# Fitting a minibinder to a TusA family sulfurtransferase

The target is a sulfurtransferase of the TusA family from Psychrobacter. Its binding site is a largely helical surface, with a hydrophobic center bordered by charged residues and a short loop.

Target sequence: MIHINLASDDQQALLKNSLDTLPVSETEKLNAITPELNITALVDGRGLACPMPLLKTKVALRTMKPSESVYILATDPNSQTDLDAFCQQAGLQLVLSTLSNKSLDDSLEKLDTIFHLIITKTNGN

Starting minibinder, 86 residues: NIDDEFFEFSLEQMIEIIIDIADDEEDDSFIEFFIKIIFRALQKIKNKEKVIKVLEKIEKQLRKEKPSENAIKLFEKILEEFKKKN

Backbone model:
Amino acid sequence: MIHINLASDDQQALLKNSLDTLPVSETEKLNAITPELNITALVDGRGLACPMPLLKTKVALRTMKPSESVYILATDPNSQTDLDAFCQQAGLQLVLSTLSNKSLDDSLEKLDTIFHLIITKTNGN
Amino acid sequence: NIDDEFFEFSLEQMIEIIIDIADDEEDDSFIEFFIKIIFRALQKIKNKEKVIKVLEKIEKQLRKEKPSENAIKLFEKILEEFKKKN
């Protein structure tokens, strides 16, 4: 079960649309690995060069409780690599790392490649 | 390639976040991880002289604001290593 617990209606809509763009195989893997996924933060890093999505993720993690998850969007492929290395360094769970090629809203360029990552905060982070 | 307008805006945002991380972070291993990440991003920028000039301008502003020792250490290491390799 994926629980979305974001403060902003705009953030909740973006996250819901983001989840809807994922391949069915990735959604099925996600549901199998994490029976209770609680997303409490969203980092919208689209259009930002690395390392900005990583840095924003670190800030978001600071205020999250253990076992809560952050959803990250990025368009720079180096952000996916940087976030993976960060999870290894920090002992964080990288629950999802994939891409989609669909627009998430009307303000974006069509058929843009968007990287999607989900990181779960572990104890002691 | 990052263009000049995006570069200056991104660098200012990056420095604000780095200072915030360094002020809160007691673990030197995270500071060193972020130094490595930032250094790689700066090395991709073609105009090395412009990078140095912008970093020196930010350093002057940072010192006026009386930053933490960790924030100063982080910034000085990035600038020193970038000048050494470029």

The target's Pro51, Met52, Leu54, Leu55, Val59 and Phe86 form the center, with Lys56, Lys58, Arg62, Asp82 and Gln89 around it. The binder meets this surface mainly through helices 1 and 2.

All structures and effects on binding described here are computed, and none has been tested by experiment. Each trial makes substitutions in the parent, the best binder so far.

## The hydrophobic center

Trial 1 puts arginine in place of Phe6, valine in place of Ile21, leucine in place of Phe34 and alanine in place of Ile37. The predicted effect is negative, and no reliable binding arrangement emerges. In the parent, Phe34 and Ile37 both meet the target's Leu54, so shrinking them together may leave the center poorly filled.

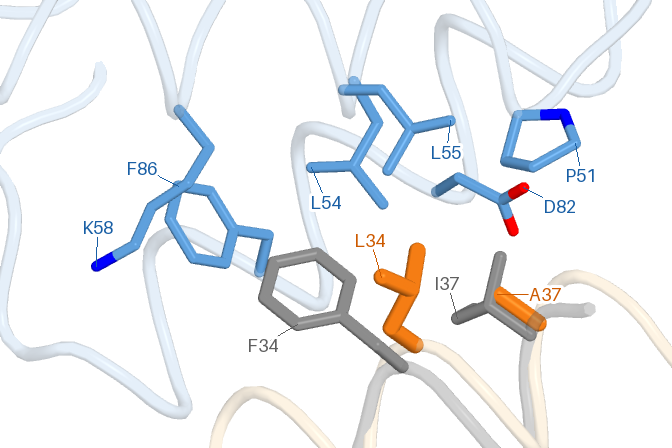
Leucine in place of Phe34 and alanine in place of Ile37 near target Pro51, Leu54 and Leu55, with old side chains gray, new ones orange and target residues blue. These views use one predicted model apiece and draw its polar contacts as dashes; the discussion ignores those that don't recur across predictions.

Trial 2, with leucine in place of Ile18, glutamate in place of Asp24 and tyrosine in place of Phe33, underperforms in silico. The parent's Phe33 lies against target Leu54, Ala85 and Phe86, where a hydroxyl could be costly to bury. The variant's placement is too uncertain to confirm this.

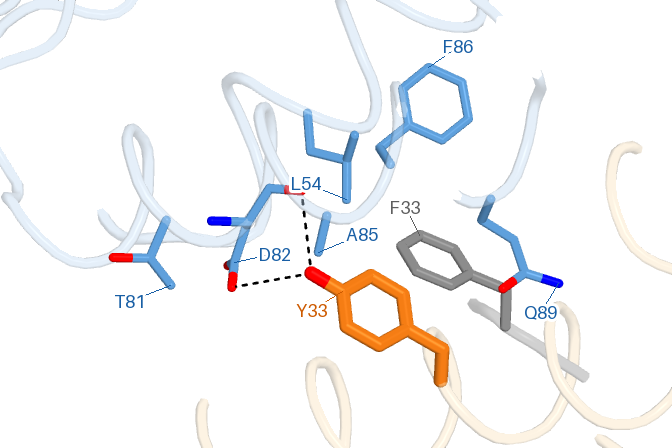
Tyrosine in place of Phe33, beside target Leu54, Ala85 and Phe86.

Trial 3 introduces methionine in place of Ile2, glutamine in place of Ile17 and tyrosine in place of Ser29. The set is predicted to be harmful and yields no dependable complex. Ile17 normally covers the target's Leu55, a job for which a polar amide seems ill suited.

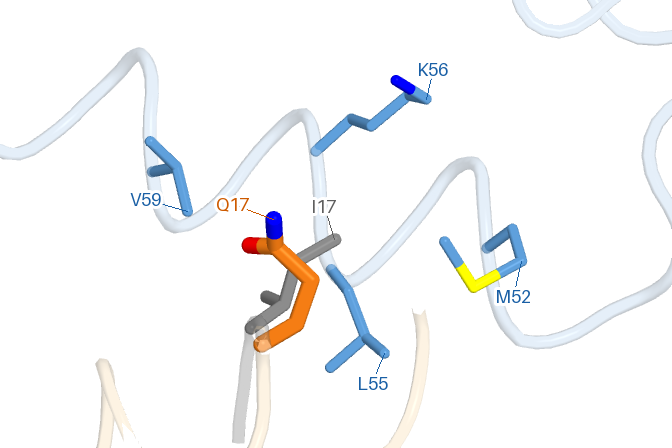
Glutamine in place of Ile17, with target Met52, Leu55 and Val59.

Trial 4 combines histidine in place of Gln13, glutamate in place of Asp24 and asparagine in place of Phe34. The predicted effect is strongly negative. The new contacts are unresolved, but small, polar asparagine probably cannot replace a ring that spans target Leu54, Leu55 and Lys58.

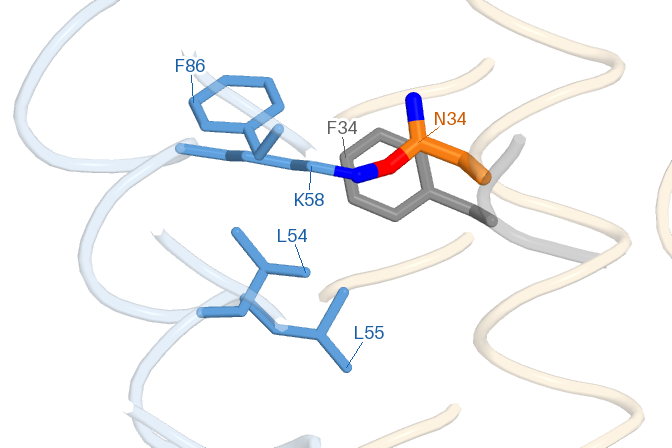
Asparagine in place of Phe34, facing target Leu54, Leu55 and Lys58.

## The Cys50 loop and the rim

Trial 5 places aspartate in place of Ser10 and glycine in place of both Ser29 and Ala41. The predicted effect is roughly neutral, and the parent stays. The original side chains only graze the target, which may explain the tolerance. The glycines remain marginal, Asp10 finds no lasting partner, and the binder's Ile17 gains contact with target Val59.

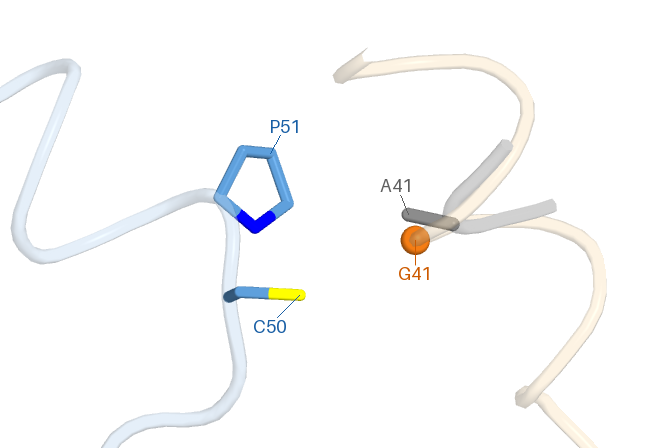
Glycine in place of Ala41, next to target Cys50 and Pro51.

Trial 6 has leucine in place of both Phe6 and Phe34, phenylalanine in place of Ser29 and tryptophan in place of Arg40. It underperforms in silico and cannot be placed reliably. Besides losing the central ring, it gives up the charge that pairs Arg40 with the target's Asp82, and either loss could matter.

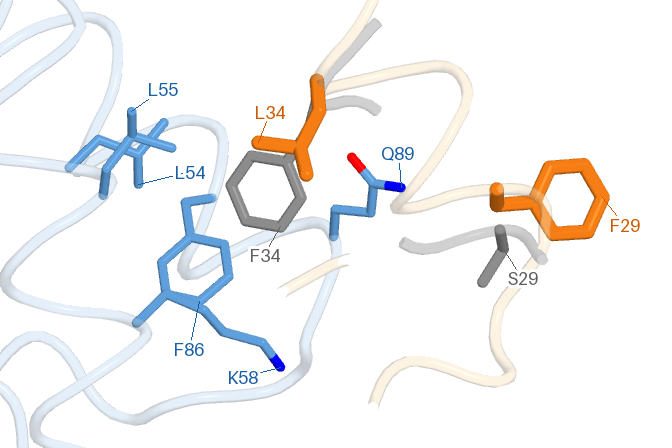
Leucine in place of Phe34 and phenylalanine in place of Ser29, with target Leu55, Phe86 and Gln89.

Trial 7 uses tyrosine in place of Phe6, proline in place of Asp24 and valine in place of Lys44. These are predicted to be harmful, leaving the complex ill defined. Proline cannot keep Asp24's salt bridge to target Arg62 and may distort helix 1, while tyrosine could disturb the contact with target Ala49.

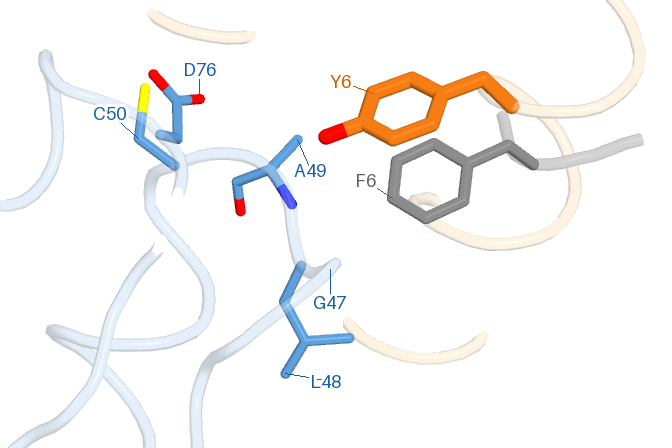
Tyrosine in place of Phe6, overlaid on the parent's pose near target Leu48 and Ala49.

Trial 8 brings glutamate in place of Gln13, asparagine in place of Lys36, alanine in place of Ile37 and arginine in place of Lys44. It outperforms the parent in silico and replaces it. Glu13 keeps the contact with target Met52 and adds a salt bridge to target Lys56, while Arg44 settles against target Asn78. Ala37 retains the target's Pro51 but releases its Leu54 and Asp82, and Asn36 stays out of contact. The rim gains plausibly outweigh the lost packing, although no substitution is tested alone.

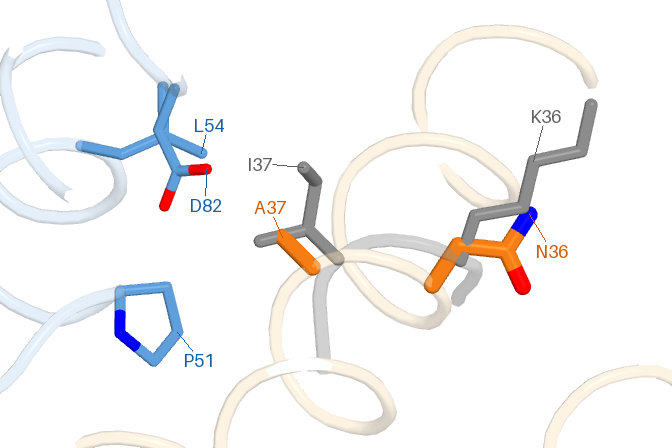
Alanine in place of Ile37 and asparagine in place of Lys36, with target Pro51, Leu54 and Asp82.

## The surface around Leu55

Trial 9 tests arginine in place of Phe6, alanine in place of Ile17 and leucine in place of both Ile18 and Phe34. The predicted effect is negative. Of the target residues under the old ring, Leu34 keeps Leu55 but loses Leu54, Lys58 and Phe86, and Ala17 no longer reaches target Val59. Gains elsewhere, including a hydrogen bond from Arg6 to the backbone of target Gly47, apparently fail to compensate.

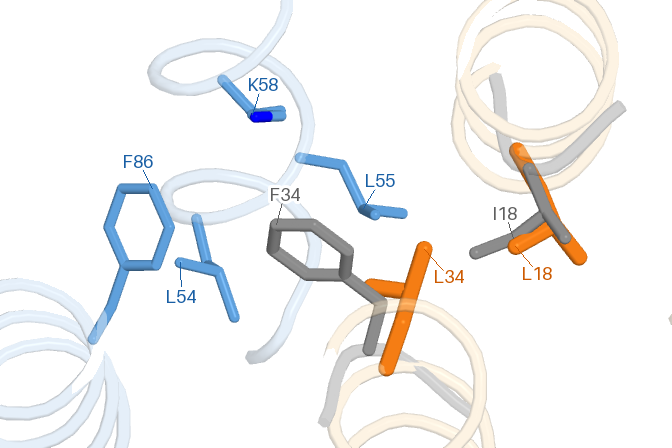
Leucine in place of Phe34 and Ile18, near target Leu54, Leu55 and Phe86.

Trial 10 puts phenylalanine in place of Glu13, arginine in place of both Phe30 and Phe34, and glutamate in place of Arg44. It underperforms badly in silico, with no credible docking. The bridge to target Lys56 becomes impossible, and the arginines would probably bring charge onto hydrophobic surface near target Lys58.

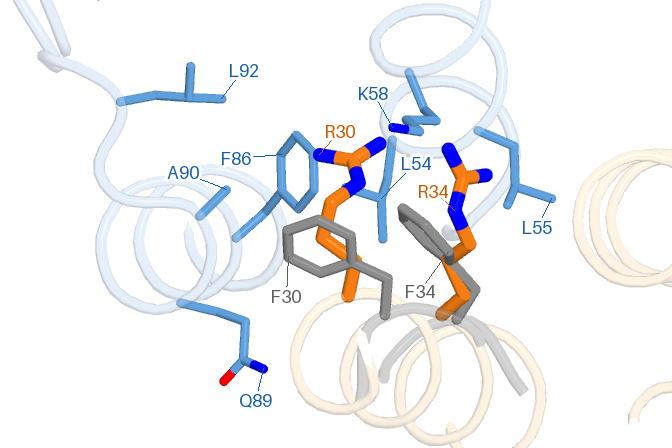
Arginine in place of Phe34 and Phe30, overlaid on the parent's pose by target Lys58, Phe86 and Ala90.

Trial 11, with valine in place of Met14, tyrosine in place of Ile21 and glutamate in place of Asp24, is predicted to be harmful. The shorter Val14 loses target Pro51, and Tyr21 gives up the contact with target Lys58. Glu24 preserves the bridge to target Arg62, so lost packing is the likelier cause.

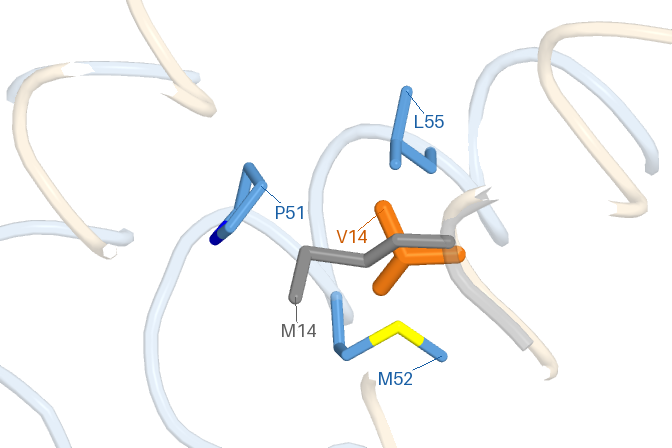
Valine in place of Met14, with target Pro51, Met52 and Leu55.

Trial 12 introduces threonine in place of Glu13, glutamate in place of Ile17 and glutamine in place of Asp24. Their predicted effect is negative. The bridge to target Lys56 disappears, and the one to target Arg62 becomes a hydrogen bond. Glu17 merely skims the hydrophobic patch that isoleucine covers, consistent with a carboxylate's preference for water.

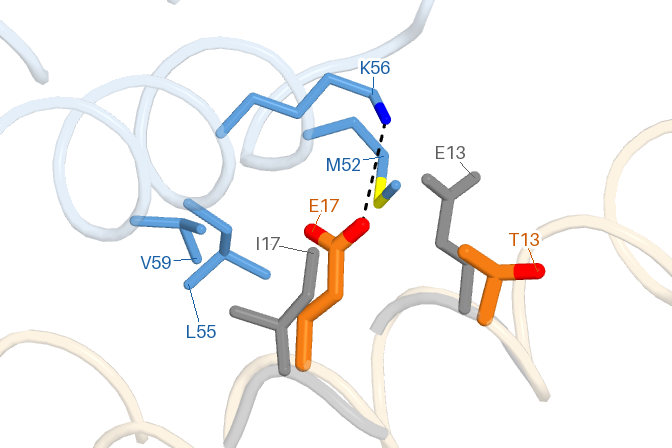
Glutamate in place of Ile17 and threonine in place of Glu13, opposite target Met52, Leu55 and Lys56.

Trial 13 has methionine in place of Asp20, leucine in place of Phe34 and serine in place of Ala37. The variant underperforms in silico. Met20 trades a bridge to target Arg62 for contact with target Val59, and Ser37 still meets target Pro51. Leu34 again holds only target Leu55, suggesting that hydrophobicity without the ring's breadth is insufficient.

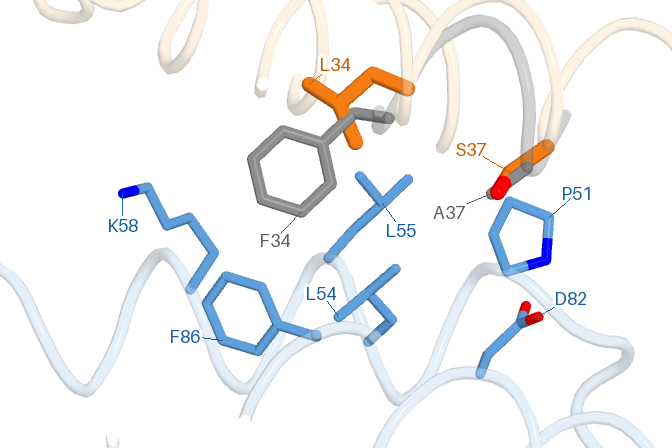
Leucine in place of Phe34 and serine in place of Ala37, with target Pro51, Leu55 and Phe86.

## Along the binder's helices

Trial 14 combines valine in place of Ile18, alanine in place of Asp20 and leucine in place of Ala41. The set is predicted to be helpful and is carried forward. Val18 rests more fully on target Leu55, and Leu41 lies against target Pro51 where alanine meets the neighboring Cys50. This nonpolar packing seems to offset the loss of Asp20's bridge to target Arg62.

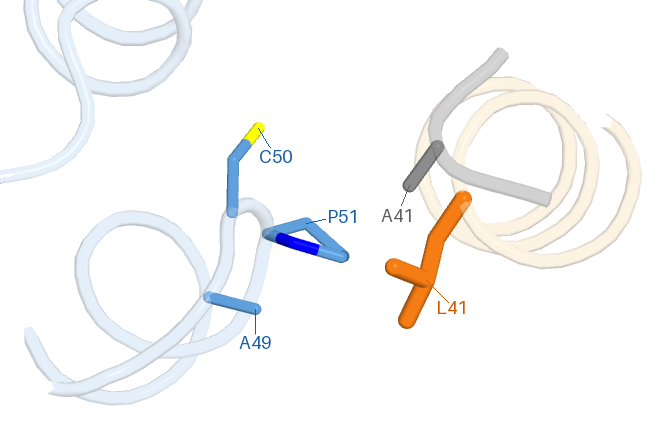
Leucine in place of Ala41, beside target Ala49, Cys50 and Pro51.

Trial 15 uses valine in place of both Ile21 and Phe30, and proline in place of Lys46. The predicted effect is strongly positive, making this the new parent. Local contacts do not explain it: Val21 draws back from target Lys58, Val30 loses target Phe86, and Pro46 has no steady partner. The whole binder shifts, however, bringing its Phe9 onto target Met52 and its Glu16 and Ala20 onto target Val59, while its Glu13 and Met14 leave Met52. Smaller side chains may permit this new seating.

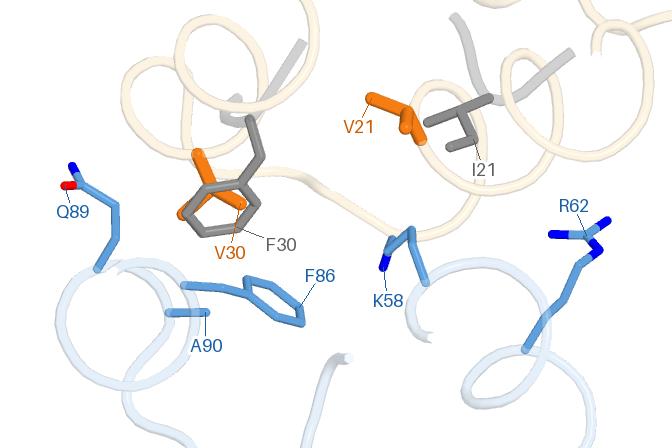
Valine in place of Phe30 and Ile21, with target Lys58, Phe86 and Gln89.

Trial 16 tests leucine in place of Ile17, valine in place of Ile19 and glycine in place of Ser29. It underperforms in silico by a wide margin. Leu17 keeps the same partners, but Gly29 loses serine's hydrogen bond to target Gln89. The binder also moves, parting its Glu16 and Ala20 from target Val59 and its Asp23 from target Arg62. Gly29 appears harmless in trial 5, before that hydrogen bond exists, so any cost may depend on the pose.

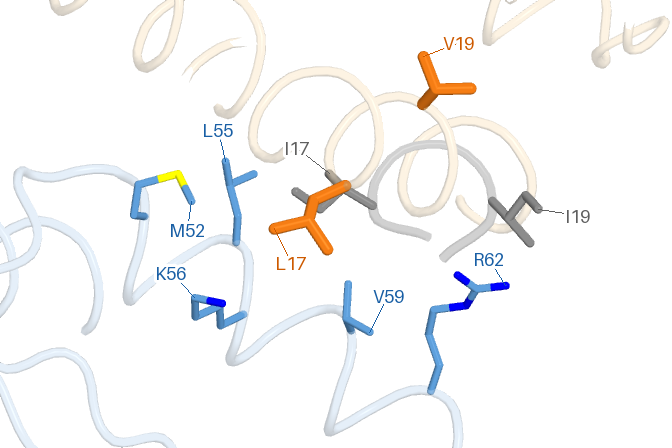
Leucine in place of Ile17 and valine in place of Ile19, near target Leu55, Val59 and Arg62.

Trial 17 brings histidine in place of Ile17, alanine in place of Ser29 and tyrosine in place of Phe33. Together they are predicted to be very harmful, and no trustworthy complex results. Plausible reasons are the polar groups added at hydrophobic positions and the missing hydroxyl for target Gln89.

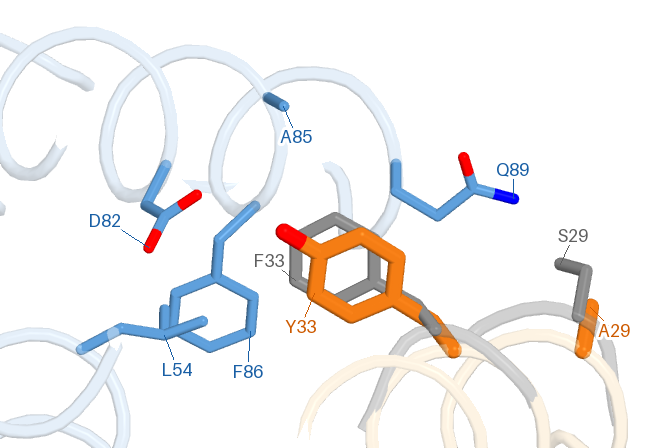
Tyrosine in place of Phe33 and alanine in place of Ser29, overlaid on the parent's pose by target Leu54, Phe86 and Gln89.

Trial 18 puts histidine in place of Phe9, lysine in place of Asp23 and tyrosine in place of Phe34. The predicted effect is sharply negative. His9 leaves the target's Met52 for its Leu48, and the charge reversal at Lys23 ends the bridge to target Arg62. As the binder shifts, Tyr34 loses target Leu54 and Phe86 and meets target Val59, perhaps because its hydroxyl resists burial.

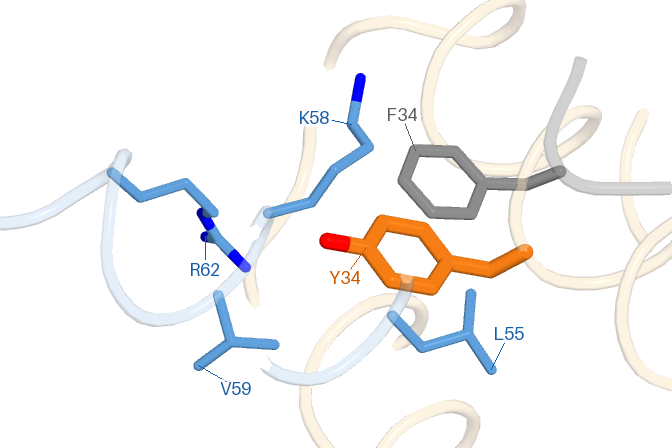
Tyrosine in place of Phe34, with the parent overlaid on the new pose near target Leu55, Lys58 and Val59.

## The interface as a whole

The best design comes from trial 15 and far outperforms the start in silico, with a confidently modeled interface. It carries Glu13, Asn36, Ala37 and Arg44 from trial 8, Val18, Ala20 and Leu41 from trial 14, and Val21, Val30 and Pro46 from trial 15.

Final sequence: NIDDEFFEFSLEEMIEIVIAVADDEEDDSVIEFFINAIFRLLQRIPNKEKVIKVLEKIEKQLRKEKPSENAIKLFEKILEEFKKKN

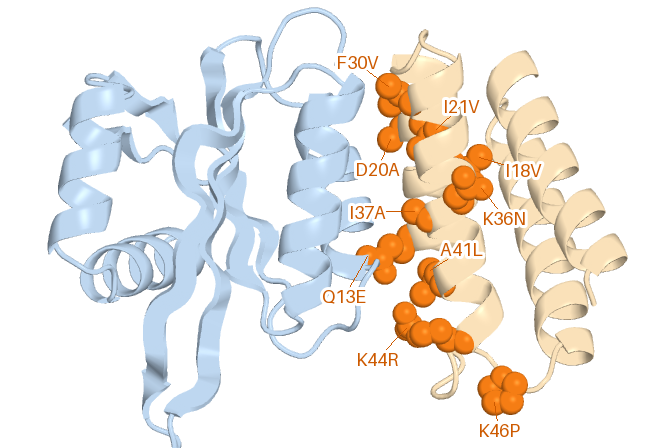
The final complex, with the target pale blue, the binder pale orange and side chains that differ from the start as orange spheres.

The predictions favor a binder with a hydrophobic core of contacts: Phe33 and Phe34 over target Leu54 and Phe86, and Ile17 over target Leu55 and Val59. Every trial that alters these positions fares worse, though always alongside other substitutions. Around them, the favored combination has compact side chains at binder positions 20, 21, 30 and 37, with Leu41 and Phe9 covering the target's Pro51 and Met52 region.

At the rim, the models favor complementary partners: Glu13 for target Lys56, Asp23 and Asp24 for target Arg62, Glu25 for target Lys58, and Arg40 for target Asp82. Ser29 hydrogen bonds to target Gln89, and Arg44 to the backbone of target Cys50. The predictions argue against polar or charged groups in the center, leucine in place of the binder's Phe34, and positive charge facing the target's basic rim.